# Side-chain swaps in a nanobody against an NB-ARC domain-containing protein

Target, an NB-ARC domain-containing protein from Fagaceae: MISHKLSYAFQTDTKGLVGVDSQVKELMSLLAIGSNDVRIIGVWGMGGIGKTTLAKEVYWKVFSEFEGGCFITNIREVYDKSGLLPLQQKLICDILMEENVNIRDIDEGVLMIKNRLCHKRVLLVLDDVNQFKQLEKLAGEPNWFGQGSRVIITTREEHLLIRHKVYEIYEAQELDDDDALRLFSLKAFNKDHPVQDYLEMSKHL

Starting nanobody, numbered sequentially along the chain: EVQLVESGGGVVQPGGSLRLSCVASRISFSIHAMAWYRQTPGNQRDWLATIDRDGEAYYADSVKGRFTVSRDNAKNTVYLQMNSLRPEDTALYYCRDLRSSYWGQGTLVTVSS

Predicted complex (target, then binder):
Amino acid sequence: MISHKLSYAFQTDTKGLVGVDSQVKELMSLLAIGSNDVRIIGVWGMGGIGKTTLAKEVYWKVFSEFEGGCFITNIREVYDKSGLLPLQQKLICDILMEENVNIRDIDEGVLMIKNRLCHKRVLLVLDDVNQFKQLEKLAGEPNWFGQGSRVIITTREEHLLIRHKVYEIYEAQELDDDDALRLFSLKAFNKDHPVQDYLEMSKHL
Amino acid sequence: EVQLVESGGGVVQPGGSLRLSCVASRISFSIHAMAWYRQTPGNQRDWLATIDRDGEAYYADSVKGRFTVSRDNAKNTVYLQMNSLRPEDTALYYCRDLRSSYWGQGTLVTVSS
């Protein structure tokens, strides 16, 4: 009885046990910014635990180290509604800073990603991946990207990361309300102000 | 149900050394990244060091140069060698399997004269 109650309080109440700053520092170390390899890191955990929040914080902290970047939010939802083409389009447009790219099929999209990004040091976040095909067609192998590139994949399904043979898998630790609110406030500020203001704030953190 | 058991904590004078061990069971240890954290009363657990599956080690600035993480896959054990210990290193030390939410019970390190 007493050990069950202690187990419950100790095992299931891990909210805020590790702060966002510690998790971000550990993830950034695993990314090893500055080395010449191409590295894919997986962030795994249940929905709502803070995976997207961690990935966003890391993305904005290191974005300036890369020649181009793309954060694709809610891949599960976009894929279910519109398939892979809009995701490939966003990836190419954001990294190359182009307004329009016409991709007629998924295979053409893969070739365009490989051919146009293989010499570019890129930062790519694939958020909420739920099918292996999404990984195959958006970031199939490290050699699709230029030396020093980094890919972060968030997912609720660890087996996708294992199958993709990512460099390392990190299970996100649940954020407390203060850390979640802090990042929510920054996001709400960016909604009312240019993205440039958010980037200036990130550089000072 | 993964189990992590830390050991090797104790009382040491400033400038001293300790070696912590963490034995993991019921996991495929060789494919897991392992990390060390520490916690002082009233504070969150702070990340100290991580060793990935390939044996590459990463350190927080506060311990870089003084602490060394290593692993022995044959013994399912990760180690933390702590040198040049300071009073501010006094804490409860935990190991963690990065692919899960499992934590050990911790081992206490006290650095005092």
């Amino acid at each position: 009885m007493i050990s069950h109650k202690l187990s419950y309080a100790f095992q299931t109440d891990t909210k805020g046990l590790v702060g966002v700053d510690s998790q971000v520092k550990e993830l950034m170390s695993l990314l090893a910014i500055g080395s010449n390899d191409v590295r894919i890191i997986g962030v795994w955990g249940m929905g709502g635990i803070g995976k997207t929040t961690l990935a966003k914080e890391v993305y904005w902290k290191v974005f300036s180290e890369f020649e181009g970047g793309c954060f694709i939010t809610n891949i599960r939802e976009v894929y279910d509604k519109s398939g892979l083409l809009p995701l490939q389009q966003k990836l190419i447009c954001d990294i190359l800073m182009e307004e329009n790219v016409n991709i007629r099929d998924i295979d053409e999209g893969v070739l365009m990603i490989k051919n146009r990004l293989c010499h570019k040091r890129v930062l790519l976040v694939l958020d909420d991946v739920n099918q292996f095909k999404q990984l195959e067609k958006l970031a199939g192998e490290p050699n699709w990207f230029g030396q020093g590139s980094r890919v972060i994949i968030t997912t609720r399904e660890e087996h996708l990361l294992i199958r993709h043979k990512v460099y390392e898998i990190y299970e996100a630790q649940e954020l407390d309300d203060d850390d979640a609110l802090r990042l929510f406030s920054l996001k709400a500020f960016n909604k009312d102000h240019p993205v440039q203001d958010y980037l200036e704030m990130s550089k000072h953190l | 149900e993964v189990q992590l058991v830390e050991s090797g904590g104790g009382v040491v004078q400033p400038g001293g050394s300790l070696r912590l061990s963490c034995v993991a069971s019921r996991i495929s240890f060789s494919i897991h990244a392992m990390a060390w954290y520490r916690q002082t009363p009233g504070n969150q657990r702070d990340w100290l060091a991580t060793i990935d599956r390939d044996g590459e080690a990463y350190y927080a600035d506060s311990v870089k140069g003084r602490f060394t993480v290593s692993r022995d896959n044959a013994k399912n054990t990760v180690y933390l060698q702590m040198n040049s210990l300071r009073p501010e290193d006094t804490a409860l030390y935990y190991c963690r399997d990065l692919r899960s939410s499992y934590w050990g019970q911790g081992t206490l390190v006290t650095v005092s004269s």

All structures and binding effects here are computed estimates that await experimental testing.

## Design 1

Variant Leu98→Phe + Ser100→Met shows a large predicted loss in affinity against its parent, the best design so far. In the parent's CDR3 loop, Leu98 rests against target Glu26 and Tyr170, and the backbones of both swapped residues hydrogen-bond to target Glu171. The variant has no reliable placement, so neither swap can be singled out. The starting sequence remains the parent.

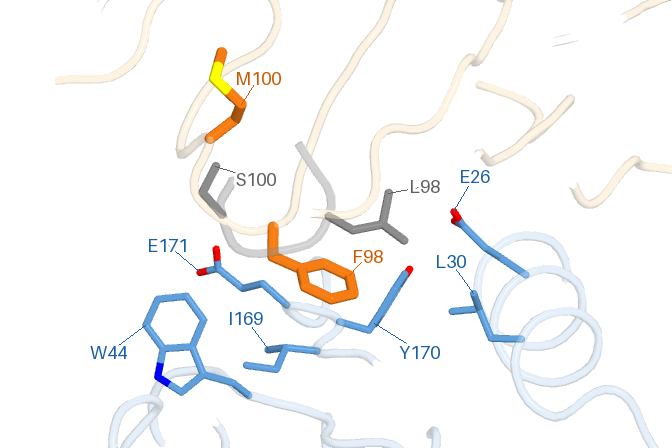
Leu98→Phe + Ser100→Met overlaid on the parent's pose near target Glu26, Tyr170 and Glu171, with old side chains gray, new ones orange and target residues blue. The close-ups each come from a single predicted structure, whose polar contacts are dashed; a bond that most other predictions lack is treated as absent in the text.

## Design 2

For this binder, Thr50→Arg + Arg99→Met is predicted to hinder binding severely. Thr50 in CDR2 hydrogen-bonds to target Glu26, while Arg99 in CDR3 forms a salt bridge with target Glu158 and lies against Ile162 and Ile169. Methionine cannot pair charges, and arginine may be too long for position 50. No dependable pose emerges, and the parent stays.

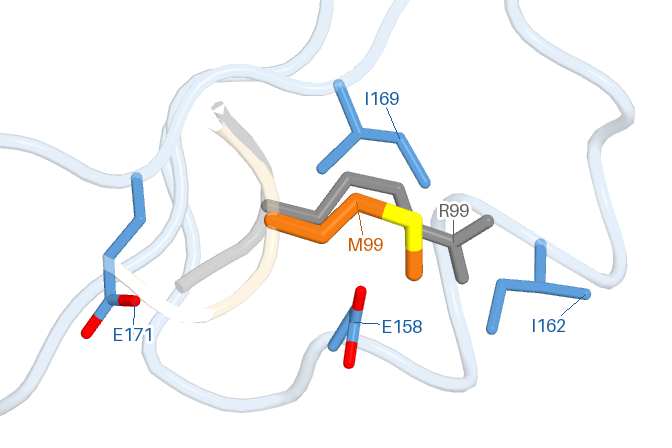
Arg99→Met overlaid on the parent's pose beside target Glu158, Ile162 and Ile169.

## Design 3

Predicted binding with Asp52→Glu + Leu98→Ile worsens sharply. Asp52 in CDR2 hydrogen-bonds to target Tyr167 and sits near the like charge of Glu168. Glutamate keeps that charge on a longer arm, while isoleucine branches closer to the CDR3 backbone. Conservative as both swaps look, the pose becomes uncertain and the pair is dropped.

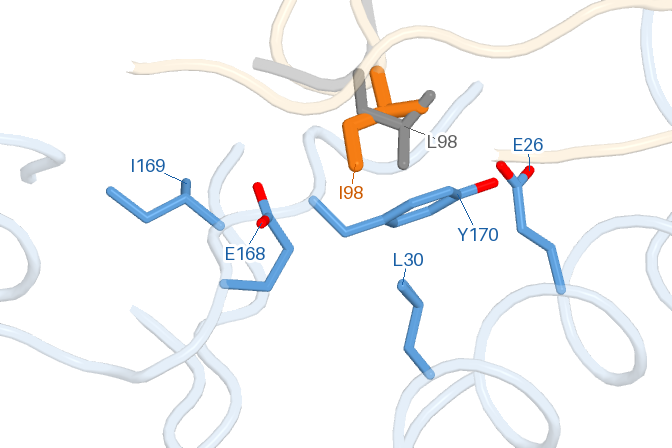
Leu98→Ile overlaid on the parent's pose near target Glu26, Leu30 and Tyr170.

## Design 4

The mutant Arg96→Leu + Arg99→Phe is classed by prediction as strongly affinity-reducing. Arg96 in CDR3 hydrogen-bonds to the backbone of target Glu171 and touches Gln173, while Arg99 pairs with Glu158. Removing two positive charges from a loop facing acidic residues may explain why no clear pose remains. The parent is kept.

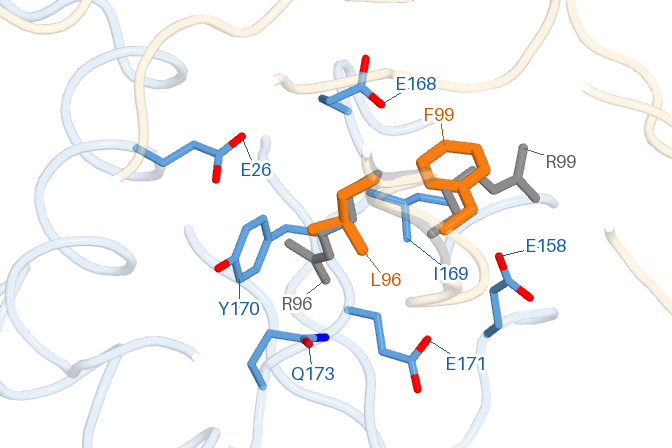
Arg96→Leu + Arg99→Phe overlaid on the parent's pose near target Glu158, Glu171 and Gln173.

## Design 5

Tyr58→Lys + Ser101→Phe is a large predicted loss for binding. Tyr58 in CDR2 covers target Ser29 and Leu30 and hydrogen-bonds to Arg39, which could repel a lysine. Ser101 in CDR3 bonds to target Glu171 through both backbone and hydroxyl, and phenylalanine lacks the hydroxyl. The variant cannot be placed with confidence and is discarded.

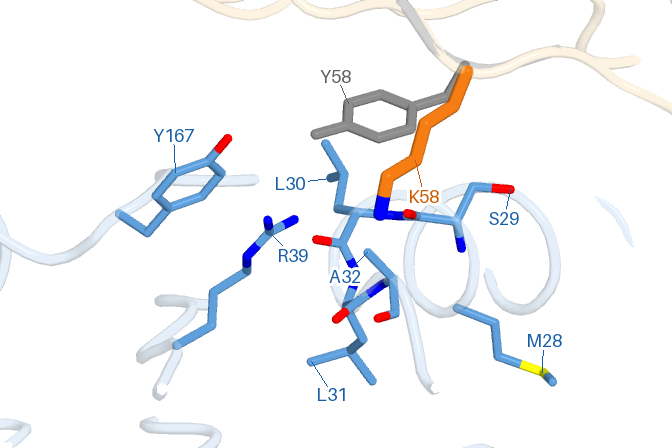
Tyr58→Lys overlaid on the parent's pose beside target Ser29, Leu30 and Arg39.

## Design 6

Variant Arg99→Asn + Ser100→Lys shows a steep fall in predicted affinity. Short, neutral asparagine cannot reproduce the salt bridge to target Glu158. Lysine restores a positive charge one position along, where serine's backbone bonds to target Glu171, but this apparently does not compensate. The pose is unresolved, and the parent stands.

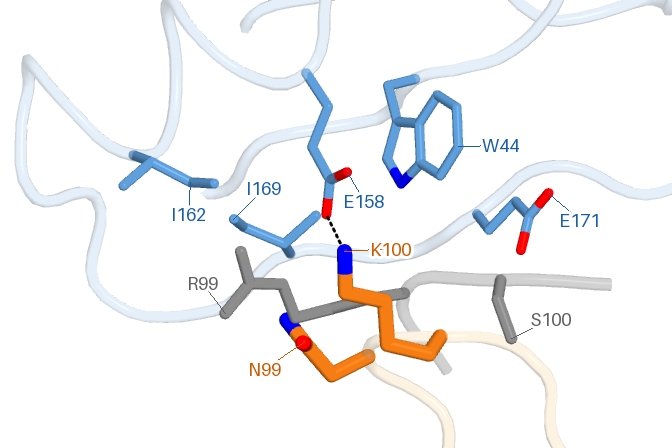
Arg99→Asn + Ser100→Lys with target Glu158, Ile169 and Glu171.

## Design 7

For this binder, Leu98→Tyr + Ser100→Arg is expected to hinder binding greatly. Both swaps add bulk where the CDR3 backbone meets target Glu171. Crowding is possible, but without a trustworthy pose it remains a guess. Neither swap is kept.

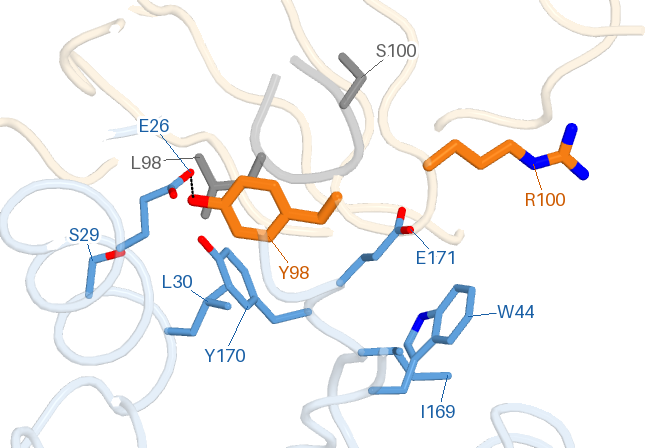
Leu98→Tyr + Ser100→Arg with target Glu26, Tyr170 and Glu171.

## Design 8

Modelled binding with Leu98→Ser worsens markedly. Serine lacks the nonpolar bulk that leucine sets against target Glu26 and Tyr170, and no settled pose is found. This parent seems to depend on that packing, and it keeps its leucine.

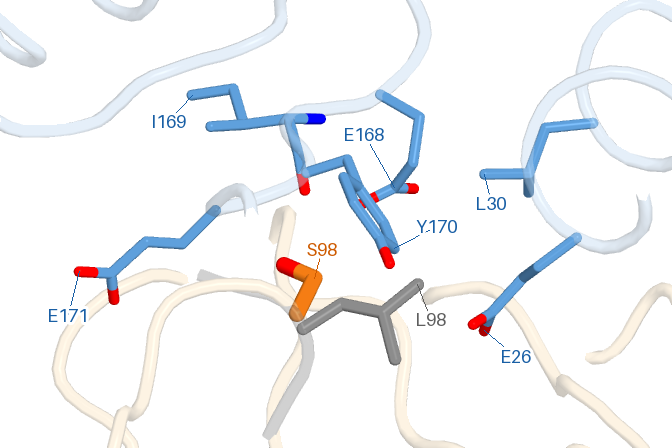
Leu98→Ser overlaid on the parent's pose near target Glu26 and Tyr170.

## Design 9

The mutant Arg99→Leu falls in the strongly affinity-reducing class by prediction. Leucine might suit target Ile162 and Ile169, but it offers no charge to Glu158. This lone swap leaves the pose in doubt, suggesting that nonpolar contact cannot replace the salt bridge. Arg99 stays.

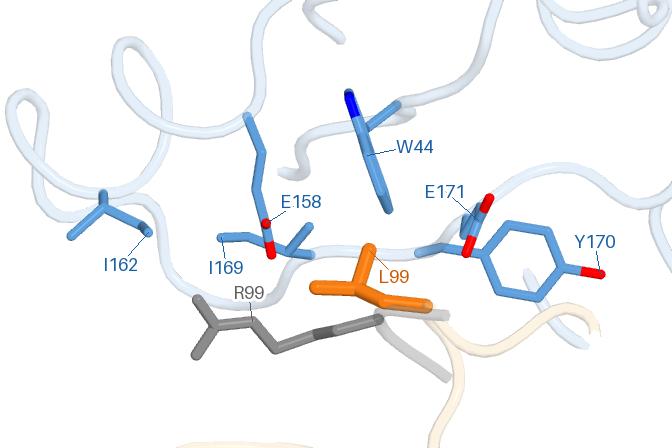
Arg99→Leu overlaid on the parent's pose beside target Glu158, Ile162 and Ile169.

## Design 10

Asp54→Ser + Ser100→His is a predicted gain for binding. In CDR2, Asp54 only grazes target Tyr167, whereas serine hydrogen-bonds to it and removes a negative charge from the binder. His100 gives up the backbone bond to target Glu171 and merely brushes that residue.

The pose shifts. Binder Tyr37 gains packing against target Ser22 and Glu26, and Thr50 against Ser29. Binder Ala33 leaves target Glu168, while framework Gln44 and Arg45 lose bonds to the backbone of target Gly16 and Leu17. Credit cannot be divided between the swaps, and both pass into the new parent.

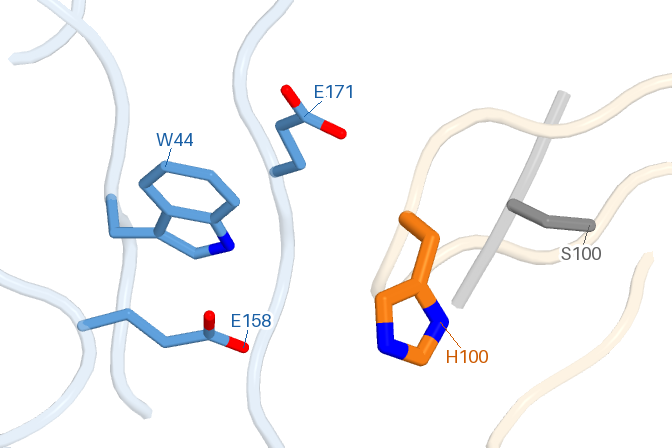
Ser100→His with target Trp44, Glu158 and Glu171.

## Design 11

Variant Arg99→Tyr + His100→Asn shows a large drop in computed affinity. His100 has little contact to lose, but Arg99 still pairs with target Glu158 and leans on Ile169. The missing charge is a plausible reason that no reliable pose appears, though it is not isolated here. The parent is unchanged.

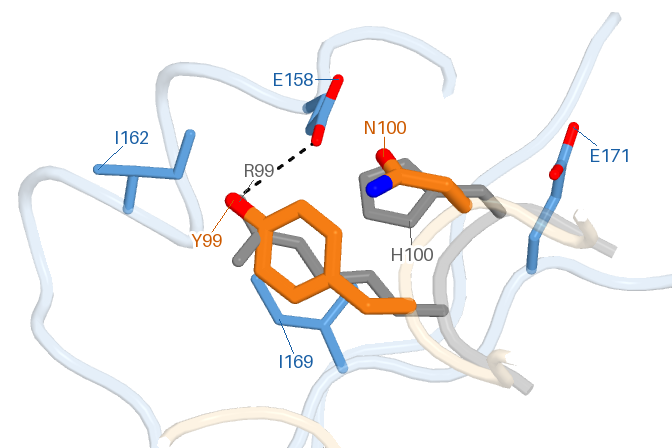
Arg99→Tyr + His100→Asn with target Glu158, Ile169 and Glu171.

## Design 12

For this binder, Arg96→Thr + His100→Arg is predicted to hinder binding badly. In the current parent, Arg96 touches target Val18 and forms a salt bridge with Glu26, while threonine makes no lasting contact. Arg100 gains a bridge to target Glu158, and the pose shifts again, recovering bonds from binder Gln44 and Arg45 but losing packing by Tyr37 and Thr50. The new bridge evidently does not offset the losses, and the pair is dropped.

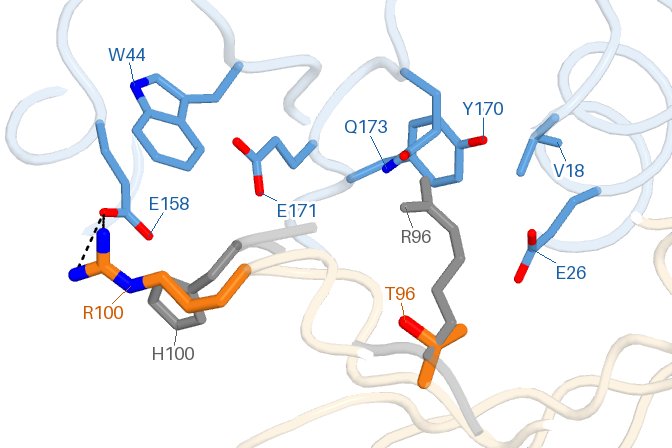
Arg96→Thr + His100→Arg with target Val18, Glu26 and Glu158.

## Design 13

Predicted binding with Leu98→Ser improves. Leucine's packing against target Glu26, Leu30 and Tyr170 gives way to a hydrogen bond to Glu26, and the backbone bond with Glu171 survives. Binder Gln44, Arg45 and Trp47 gain bonds to target Asp176, Leu17 and Ser22, respectively, while Tyr37, Thr50 and Arg96 lose some packing.

The same swap fares very poorly in Design 8. The parents differ only at positions 54 and 100, so those changes, perhaps through the shifted pose, appear to let serine work. This design becomes the parent.

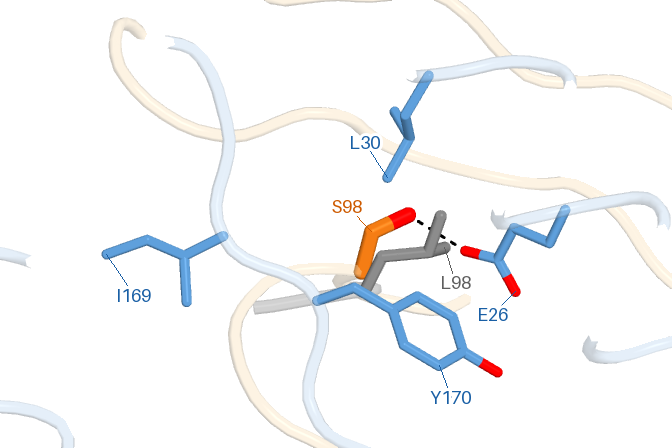
Leu98→Ser with target Glu26, Leu30 and Tyr170.

## Design 14

The mutant Ser98→Thr + Arg99→Lys is computed to be strongly affinity-reducing. Threonine keeps serine's bonds and adds contact with target Leu30 and Tyr170. Lysine keeps the backbone bond to target Trp44 and contact with Ile169, but loses the Glu158 bridge despite its charge. Binder Arg53 and Glu56 also lose links to target Glu168 and Arg39. Arginine's reach may matter, although Thr98 could share the blame. The parent stays.

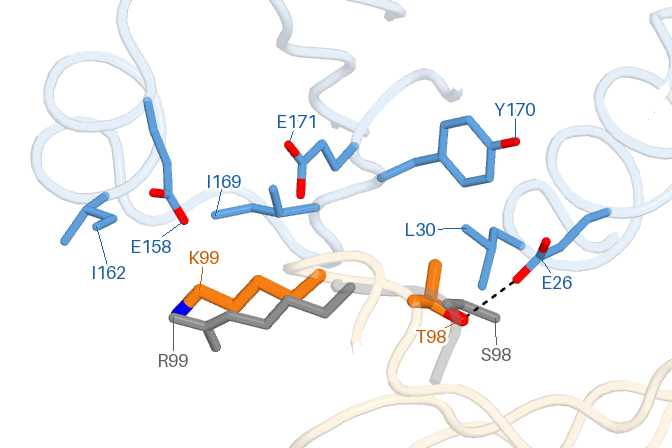
Ser98→Thr + Arg99→Lys with target Glu26, Glu158, Ile169 and Tyr170.

## Design 15

Thr50→Val is a major predicted loss for binding. Valine has nearly the shape of threonine but lacks the hydroxyl, which in this parent bonds to target Ser29. The pose becomes uncertain, implying that the polar group matters. Thr50 is retained.

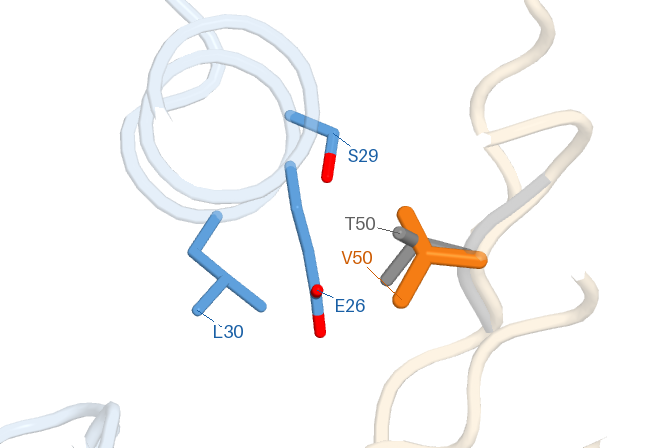
Thr50→Val overlaid on the parent's pose near target Glu26, Ser29 and Leu30.

## Design 16

Variant Ser54→Tyr + Glu56→Gln shows a gain in predicted affinity. Ser54 by now scarcely reaches target Tyr167, whereas tyrosine lies against it. Also in CDR2, Gln56 surrenders glutamate's salt bridge with target Arg39 and only skims Tyr167. The aromatic contact may outweigh the lost bridge, but the swaps are not tested separately. Both are carried forward.

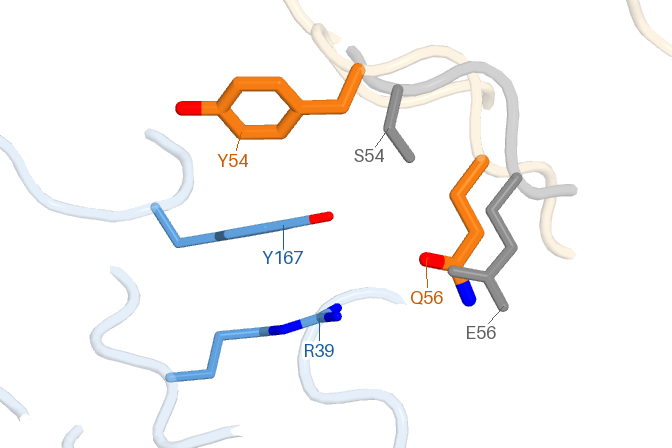
Ser54→Tyr + Glu56→Gln with target Arg39 and Tyr167.

## Design 17

For this binder, Arg99→Leu is expected to hinder binding. Leucine preserves the backbone bond to target Trp44 and contact with Ile169, but only touches Glu158 where arginine pairs with it. The penalty is milder than in Design 9, perhaps because other contacts now hold the pose. Arg99 stays.

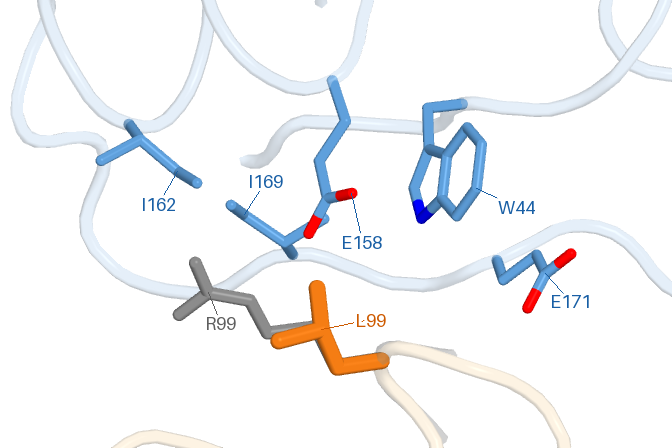
Arg99→Leu with target Trp44, Glu158 and Ile169.

## Design 18

Predicted binding with Tyr58→Leu + Ser98→Asp worsens greatly. Leucine cannot make tyrosine's hydrogen bond to target Arg39, and aspartate would put a negative charge beside target Glu26, serine's partner. Either could account for the lack of a convincing pose, and the parent is kept.

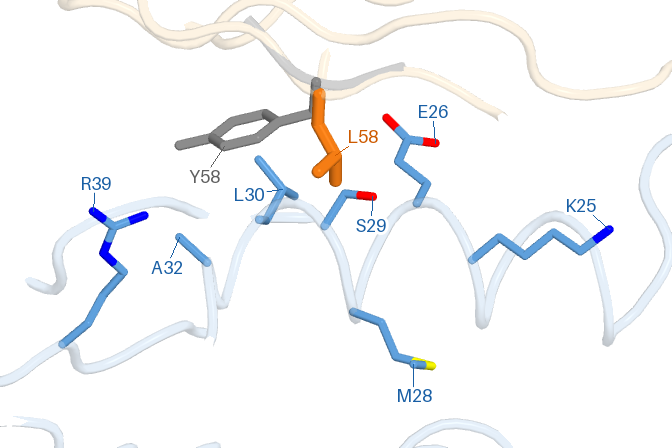
Tyr58→Leu overlaid on the parent's pose beside target Ser29, Leu30 and Arg39.

## What the predictions favor

Design 16 is the best overall, with a confidently modelled interface and far better predicted binding than the start. It carries Asp54→Tyr + Glu56→Gln + Leu98→Ser + Ser100→His.

Final sequence: EVQLVESGGGVVQPGGSLRLSCVASRISFSIHAMAWYRQTPGNQRDWLATIDRYGQAYYADSVKGRFTVSRDNAKNTVYLQMNSLRPEDTALYYCRDSRHSYWGQGTLVTVSS

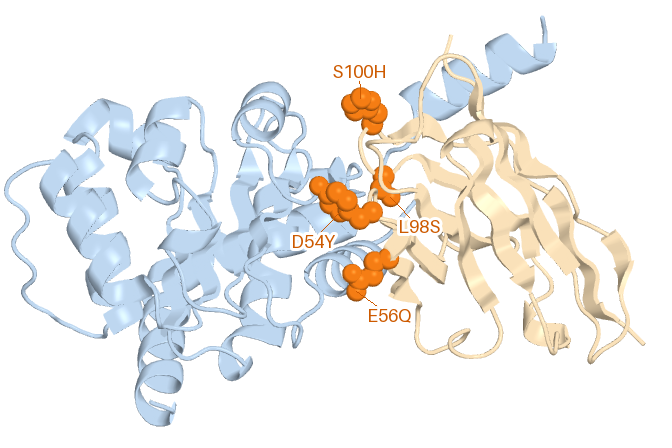
The final complex, with the target pale blue, the binder pale orange and side chains that differ from the start as orange spheres.

In CDR3, the predictions favor arginine at 99, bridging target Glu158, and at 96, bonding to Glu171 and Gln173. The backbones of binder residues 98 and 101 also hold target Glu171. His100 ends up against target Trp44 and bonded to Glu158. A small hydroxyl at 98 suits target Glu26, but is favored only after the changes at 54 and 100.

In CDR2, they favor a hydroxyl at 50 for target Glu26 or Ser29, and tyrosine at 58 for Ser29, Leu30 and Arg39. Tyr54, introduced together with neutral Gln56, joins Asp52 at target Tyr167, while binder Arg53 pairs with Glu168. Framework Tyr37, Gln44, Arg45, Trp47 and Trp103, never varied, cover the target from Gly16 to Ser29.

The clearest things to avoid are replacing Arg99 and removing the hydroxyl at 50. Paired swaps also caution against losing Arg96 or Tyr58, or putting an aromatic or acidic side chain at 98. Even conservative swaps need checking in the parent that will carry them.